Side-chain edits in a minibinder against the O-methyltransferase MdmC

This site on MdmC, an O-methyltransferase from Smittium mucronatum, posed a problem of mixed chemistry. Nonpolar side chains on helices and strands lay among charged ones, so a binder had to cover greasy surface without burying charges unpaired.

Target sequence: MMISPTQGQVISTLISAIRPKRVLELGCFVGNSALWIAEGLSKVPGKKGHLWTCEIDPKMAAFATENVEMVGDLVTVVNSSAQEFLDSWDAKVQFDFIFIDADKGGYISYYETILSRNLLSHSGIILVDNVLFNDSVHLLDSQPGQMIKKPKSISEKIYNFNLYVSRDNRTEQVVLPIFDGITIIRLNHA

Starting binder sequence: SEEARRLRRLIAELAEVIEIFRNYLENGEWNPSSPGGRRLLEDLLEIFESSKREAEEEYREAQ

In silico complex, binder last:
Amino acid sequence: MMISPTQGQVISTLISAIRPKRVLELGCFVGNSALWIAEGLSKVPGKKGHLWTCEIDPKMAAFATENVEMVGDLVTVVNSSAQEFLDSWDAKVQFDFIFIDADKGGYISYYETILSRNLLSHSGIILVDNVLFNDSVHLLDSQPGQMIKKPKSISEKIYNFNLYVSRDNRTEQVVLPIFDGITIIRLNHA
Amino acid sequence: SEEARRLRRLIAELAEVIEIFRNYLENGEWNPSSPGGRRLLEDLLEIFESSKREAEEEYREAQ
Repeated sequence: MMISPTQGQVISTLISAIRPKRVLELGCFVGNSALWIAEGLSKVPGKKGHLWTCEIDPKMAAFATENVEMVGDLVTVVNSSAQEFLDSWDAKVQFDFIFIDADKGGYISYYETILSRNLLSHSGIILVDNVLFNDSVHLLDSQPGQMIKKPKSISEKIYNFNLYVSRDNRTEQVVLPIFDGITIIRLNHA
Repeated sequence: SEEARRLRRLIAELAEVIEIFRNYLENGEWNPSSPGGRRLLEDLLEIFESSKREAEEEYREAQ
């Protein structure tokens, strides 16, 4: 699923402001968001950070690899499931920025793995896309025979993820109604 | 120079994001489900402001 150009610009600016050394993206698809992140990495002077982005579909990963070739060595496309990547990553190496825009059914597991394996740096943030439930409410309120079954399932997964994070005292978070909703999460500081 | 042009663009983009986050912090709709959400927004805004000041200094040096 591709992010909008306006959302891409905001993500690029967040990256440029934070200047992360290591960025992880879960859900590469065609590489569109990876290009926005790479733009953010490239805009500041000095040593640039690096993006690892995961794509489970080998044809999409190959396509994404071609699409990001223009940004040179800033991006590594990994043909792997998000969960497998998170499980196998060397926990001694942390990420400063993690963007989650993948299969909604995995979000709780990705979040839990990131925290339990200590993959997020002390001052790092997790950005989670598409966390508001706006379009499904309108479809459900219209007419019974026109309900879209898959959006209902997706909305439930998003709701459960939001609830899981909101109850977690290891982190603090804010949900902003920008685009389809973004959650920004950081470790709870002493 | 190319670096100066990149920095000028970055400064403009940071200004736009600062306004967006400032509006959310002061007047906007945001989910208060986490008690620390306001502090998170405030800390992010400070990062953006600091980053913008840093980019402005880098821009002056690049001219």

The binder had 63 residues, forming two helices joined by a loop. Structures and outcomes alike were computed rather than measured, with each edit judged from its predicted interface. Every mutant was compared with the working design, meaning the best so far. Residues below are the binder's unless marked as the target's.

The first mutant, D43T in helix 2, ranked far worse. D43 had formed a salt bridge with target R186, which the neutral threonine only grazed. Losing that charge pair was the likely cause, though S34 also lost its hydrogen bond to the backbone of target Q173, and L41 its packing against target L176.

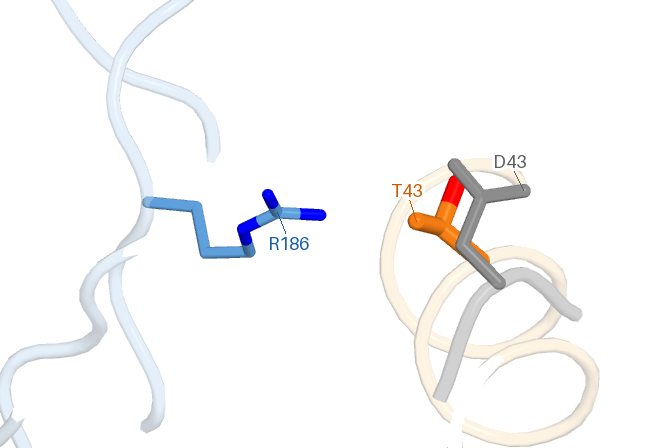
D43T beside target R186, with the old side chain gray, the new one orange and the target's residues blue. Here and below, any dashes link polar atoms that lie close in one sampled model; some don't hold up in repeat predictions, and the text doesn't count them.

E3F, early in helix 1, underperformed in silico. Neither glutamate nor phenylalanine kept a consistent hold on the target, so the contacts did not explain the drop.

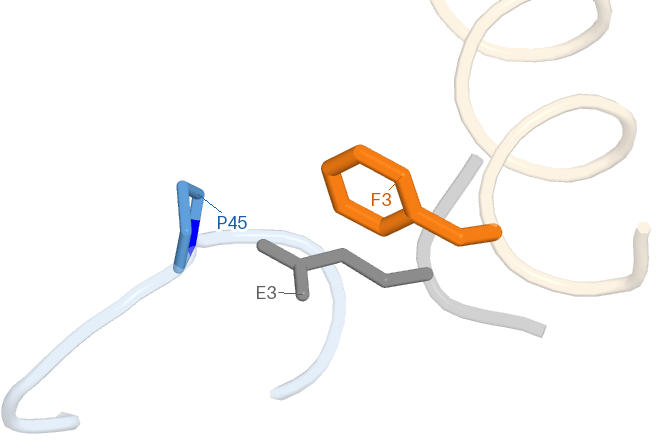
E3F with target P45.

Pairing E13M in helix 1 with E29Q in the loop came out behind in the prediction. Methionine still lay against target Q9 but gave up glutamate's hydrogen bond to it and the salt bridge with target K43. Q29 just brushed target L139, and the binder shifted, rearranging its nonpolar contacts. The lost polar interactions may have mattered, but neither edit was isolated.

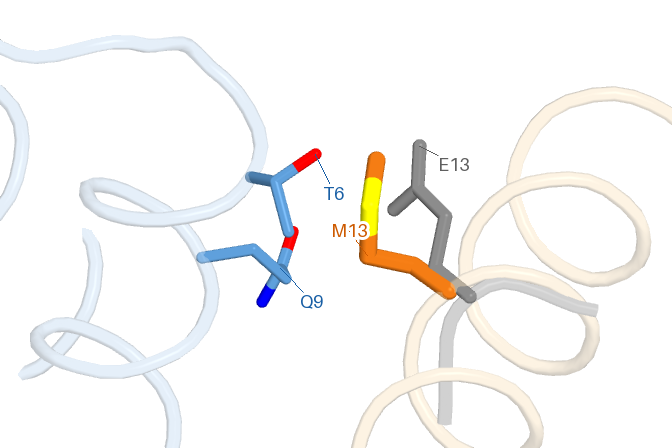
E13M with target T6 and Q9, the old binder laid onto the new pose.

L14M with F21W, both in helix 1, ranked far worse. Residue 14 moved from target T13 to target A17, while tryptophan met the same target L176 and I184 as phenylalanine had. Perhaps the larger ring fitted poorly, or the flexible methionine supported the interface less well.

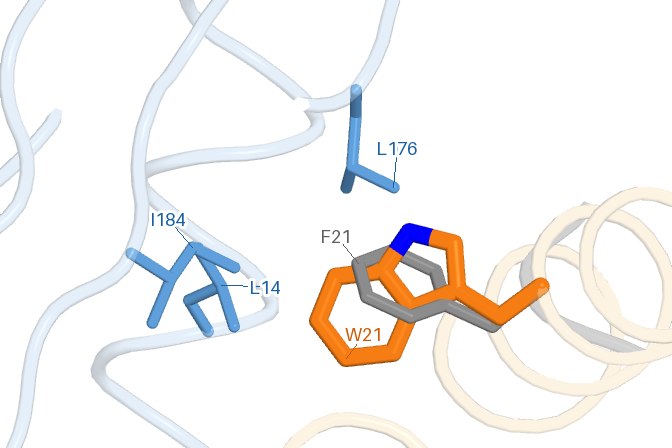
F21W among target L14, L176 and I184.

The mutant carrying W30I in the loop and L40Y in helix 2 underperformed badly in silico. W30 had covered target V174, and L40 had nestled among target Q173, V174, I184 and R186. Afterward the binder could not be placed reliably. Shrinking one side chain while enlarging the other plausibly spoiled their shared patch.

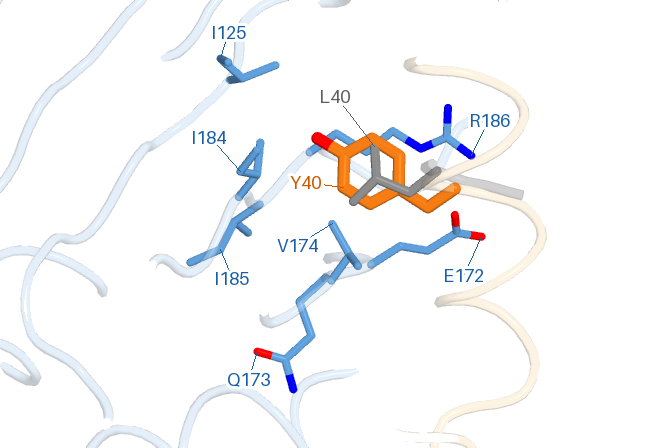
L40Y with target Q173, V174, I184, R186 and nearby residues.

G28T, in the loop, came out ahead in the prediction and was carried into the working design. Neither residue engaged the target steadily, and S34 lost its hydrogen bond to the backbone of target Q173, so the contacts did not account for the gain. Threonine allows fewer backbone shapes than glycine and may have steadied the loop.

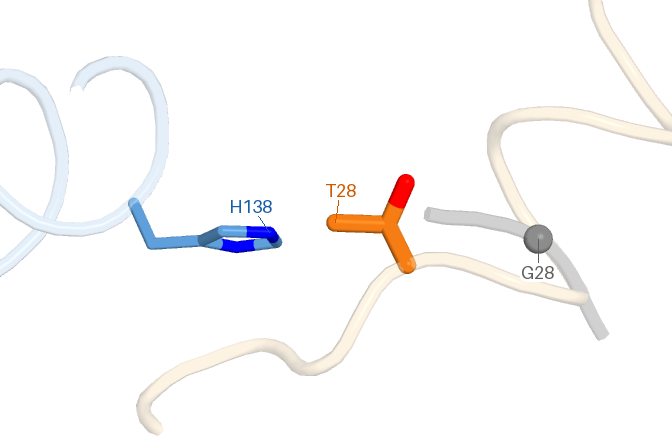
G28T with target H138.

E58M, late in helix 2, ranked about level with the new working design and was not kept. Glutamate had only skimmed target P45, and methionine found no lasting partner, so little changed at the interface.

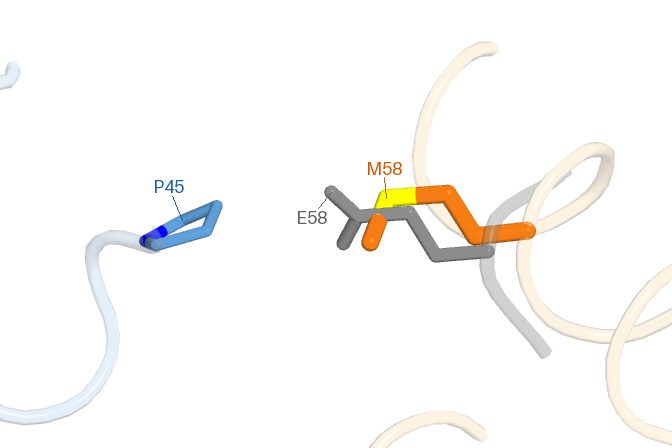
E58M with target P45.

Combining S34N in the loop with E54R in helix 2 ranked worse. Residue 34 lost only glancing contacts with target D141 through P144. At position 54, a salt bridge with target R19 became two neighboring positive charges. That repulsion seemed the likelier cause, although the edits were not tested apart.

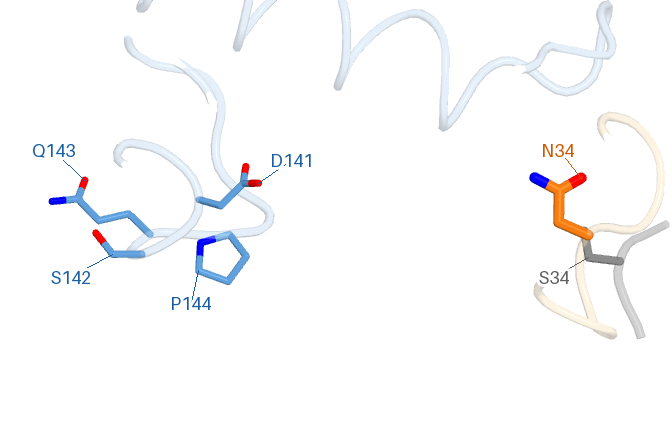
S34N with target D141, S142, Q143 and P144.

The loop edit E29F left the ranking essentially unchanged. Glutamate had no regular target partner, and the ring merely grazed target Q146 and M147, probably burying too little surface to help.

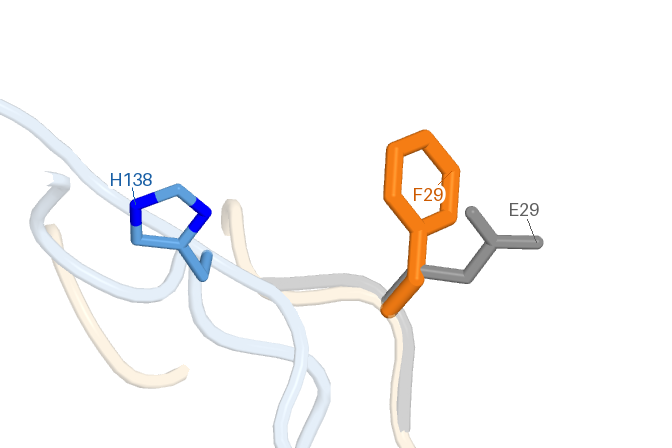
E29F with target H138.

With L40R, the prediction fell far behind. Leucine's packing against target Q173, V174, I184 and R186 gave way to a complex with no dependable arrangement. Arginine would have brought a long, charged side chain onto largely nonpolar surface beside target R186. This single edit suggested that the position needed a compact hydrophobic residue.

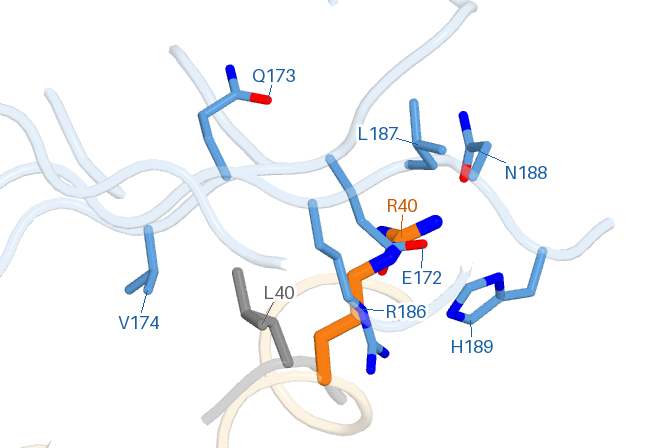
L40R laid onto the earlier design's pose, with target residues including E172, Q173, V174 and R186.

G36D, in helix 2, underperformed in silico. A faint contact with target E172 became a faint one with target Q173, and L40 gained packing against target E172. These small changes left the result unexplained, though an added carboxylate near that target glutamate may have been unfavorable.

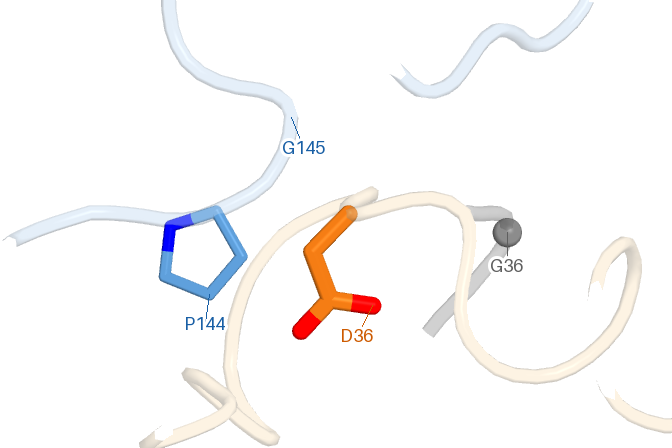
G36D with target P144 and G145, the old binder laid onto the new pose.

E13Y together with E16I, both in helix 1, ranked worse. Tyrosine rested against target Q9 and T13 but could not replace the salt bridge to target K43, while isoleucine lost E16's light touch on target Q9. The added packing, including L41 against target V174, apparently did not compensate.

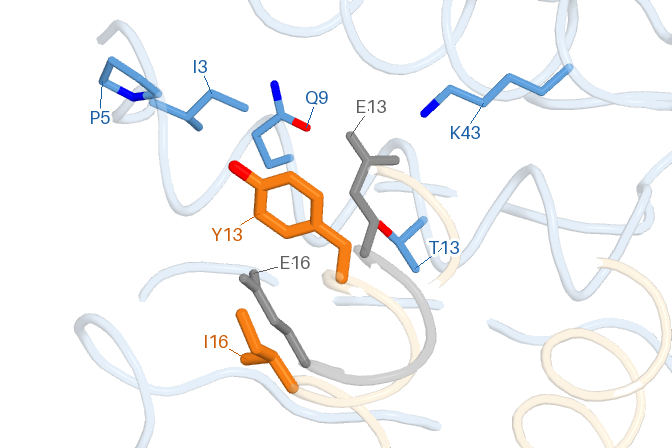
E13Y and E16I with target I3, P5, Q9, T13 and K43.

Y24E in helix 1 plus E29N in the loop came out about even in the prediction. Tyrosine had hydrogen-bonded to the backbone of target V175 and leaned on target L176 and P177. In a shifted pose, glutamate lacked that bond but lay along target L176, P177 and I178, which may have made up for it. Residue 29 stayed disengaged.

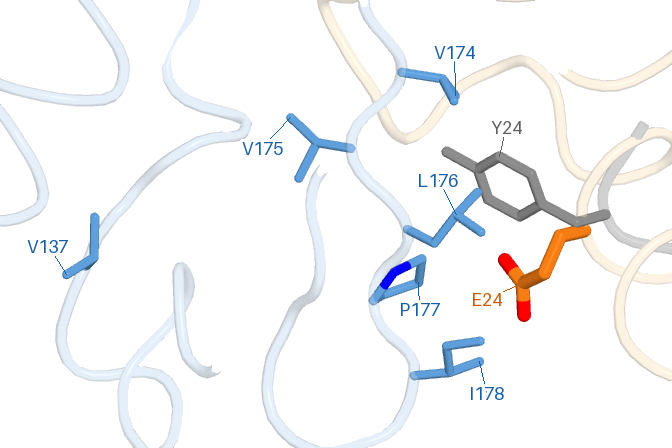
Y24E with target V137 and V174 through I178.

E16I alone ranked about the same as the working design. Its marginal contact with target Q9 disappeared at no evident cost. This pointed to E13Y as the harmful half of the earlier pair.

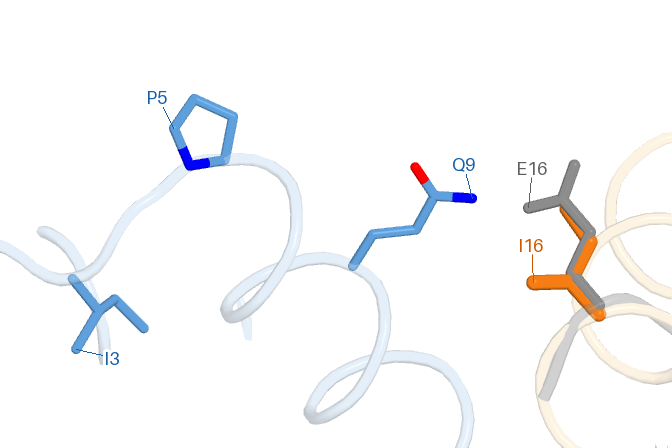
E16I with target I3, P5 and Q9.

A mutant with E13T in helix 1 and R39E in helix 2 came out behind in the prediction. Threonine touched target T6 and hydrogen-bonded to target Q9, but the bridge to target K43 was gone. R39E replaced a salt bridge to target E172 with like charges. The binder also shifted, parting V17 from target T13 and W30 from target V174. Either lost charge pair could have contributed.

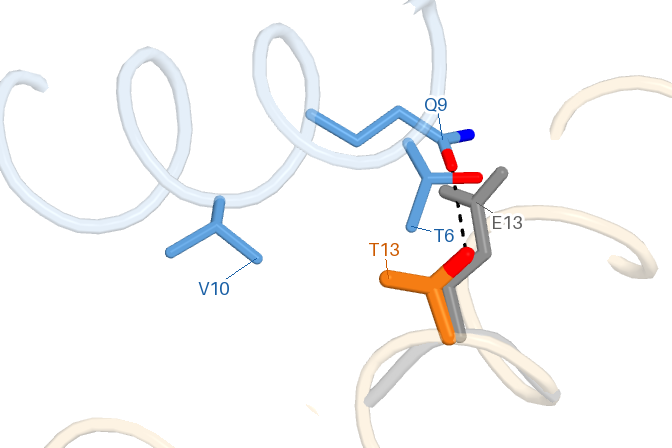
E13T with target T6, Q9 and V10, the old binder laid onto the new pose.

E16A in helix 1 with F48A in helix 2 outperformed the working design in silico, and both edits were carried forward. Residue 16 lost its slight contact with target Q9. F48 had pressed against target L14 and A17, whereas alanine scarcely reached the latter, and D43 lost some packing against target R186. Reduced contact did not explain an improvement. Removing the ring may have let the helices settle more comfortably, but neither alanine was tested alone.

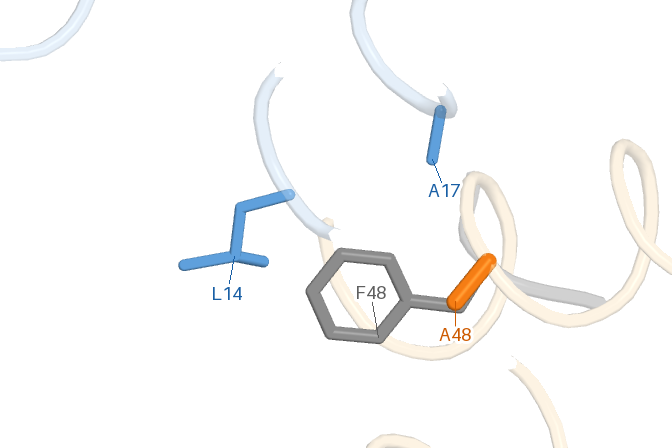
F48A with target L14 and A17.

V17L, in helix 1, roughly tied with that design and was not adopted. Valine had contacted target V10 and T13, while leucine reached target T13 and L14. The binder's own L14 gained target A17 as I20 lost target I178, which looked like an even trade of nonpolar contacts.

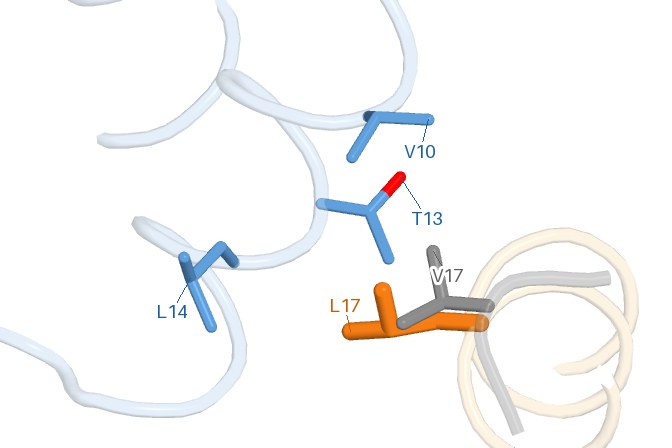
V17L with target V10, T13 and L14.

The best design overall carried E16A, G28T and F48A. It ranked better than the start, and its interface was predicted with confidence.

Final binder sequence: SEEARRLRRLIAELAAVIEIFRNYLENTEWNPSSPGGRRLLEDLLEIAESSKREAEEEYREAQ

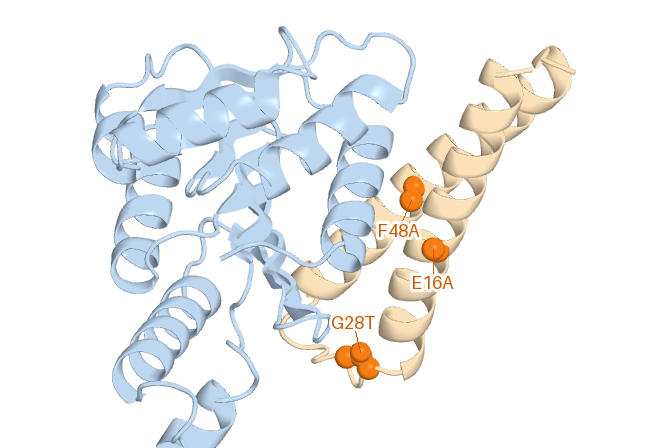
The final complex, with the target pale blue, the binder pale orange and the side chains changed by E16A, G28T and F48A as orange spheres.

The predictions favored a nonpolar center with matched charges around it. The clearest preferences were leucine at 40, against target V174 and I184, and aspartate at 43, paired with target R186. Glutamate at 13, opposite target K43, also appeared preferred despite nearby target E39. Support for E54 opposite target R19, and for R39 near target E172, came only from double mutants.

In the final model, L14, V17 and I47 covered the target's helical surface, while I20, F21, W30, L41 and L44 supplied hydrophobic packing on its strands and adjoining loop. Threonine was favored at 28, as were alanines at 16 and 48 taken together, and positions 24, 29 and 58 tolerated some change. The predictions argued against putting arginine at 40, breaking the salt bridges or setting like charges face to face. They also gave no reason to add bulk, since both double mutants that placed a larger aromatic at 21 or 40 ranked far worse.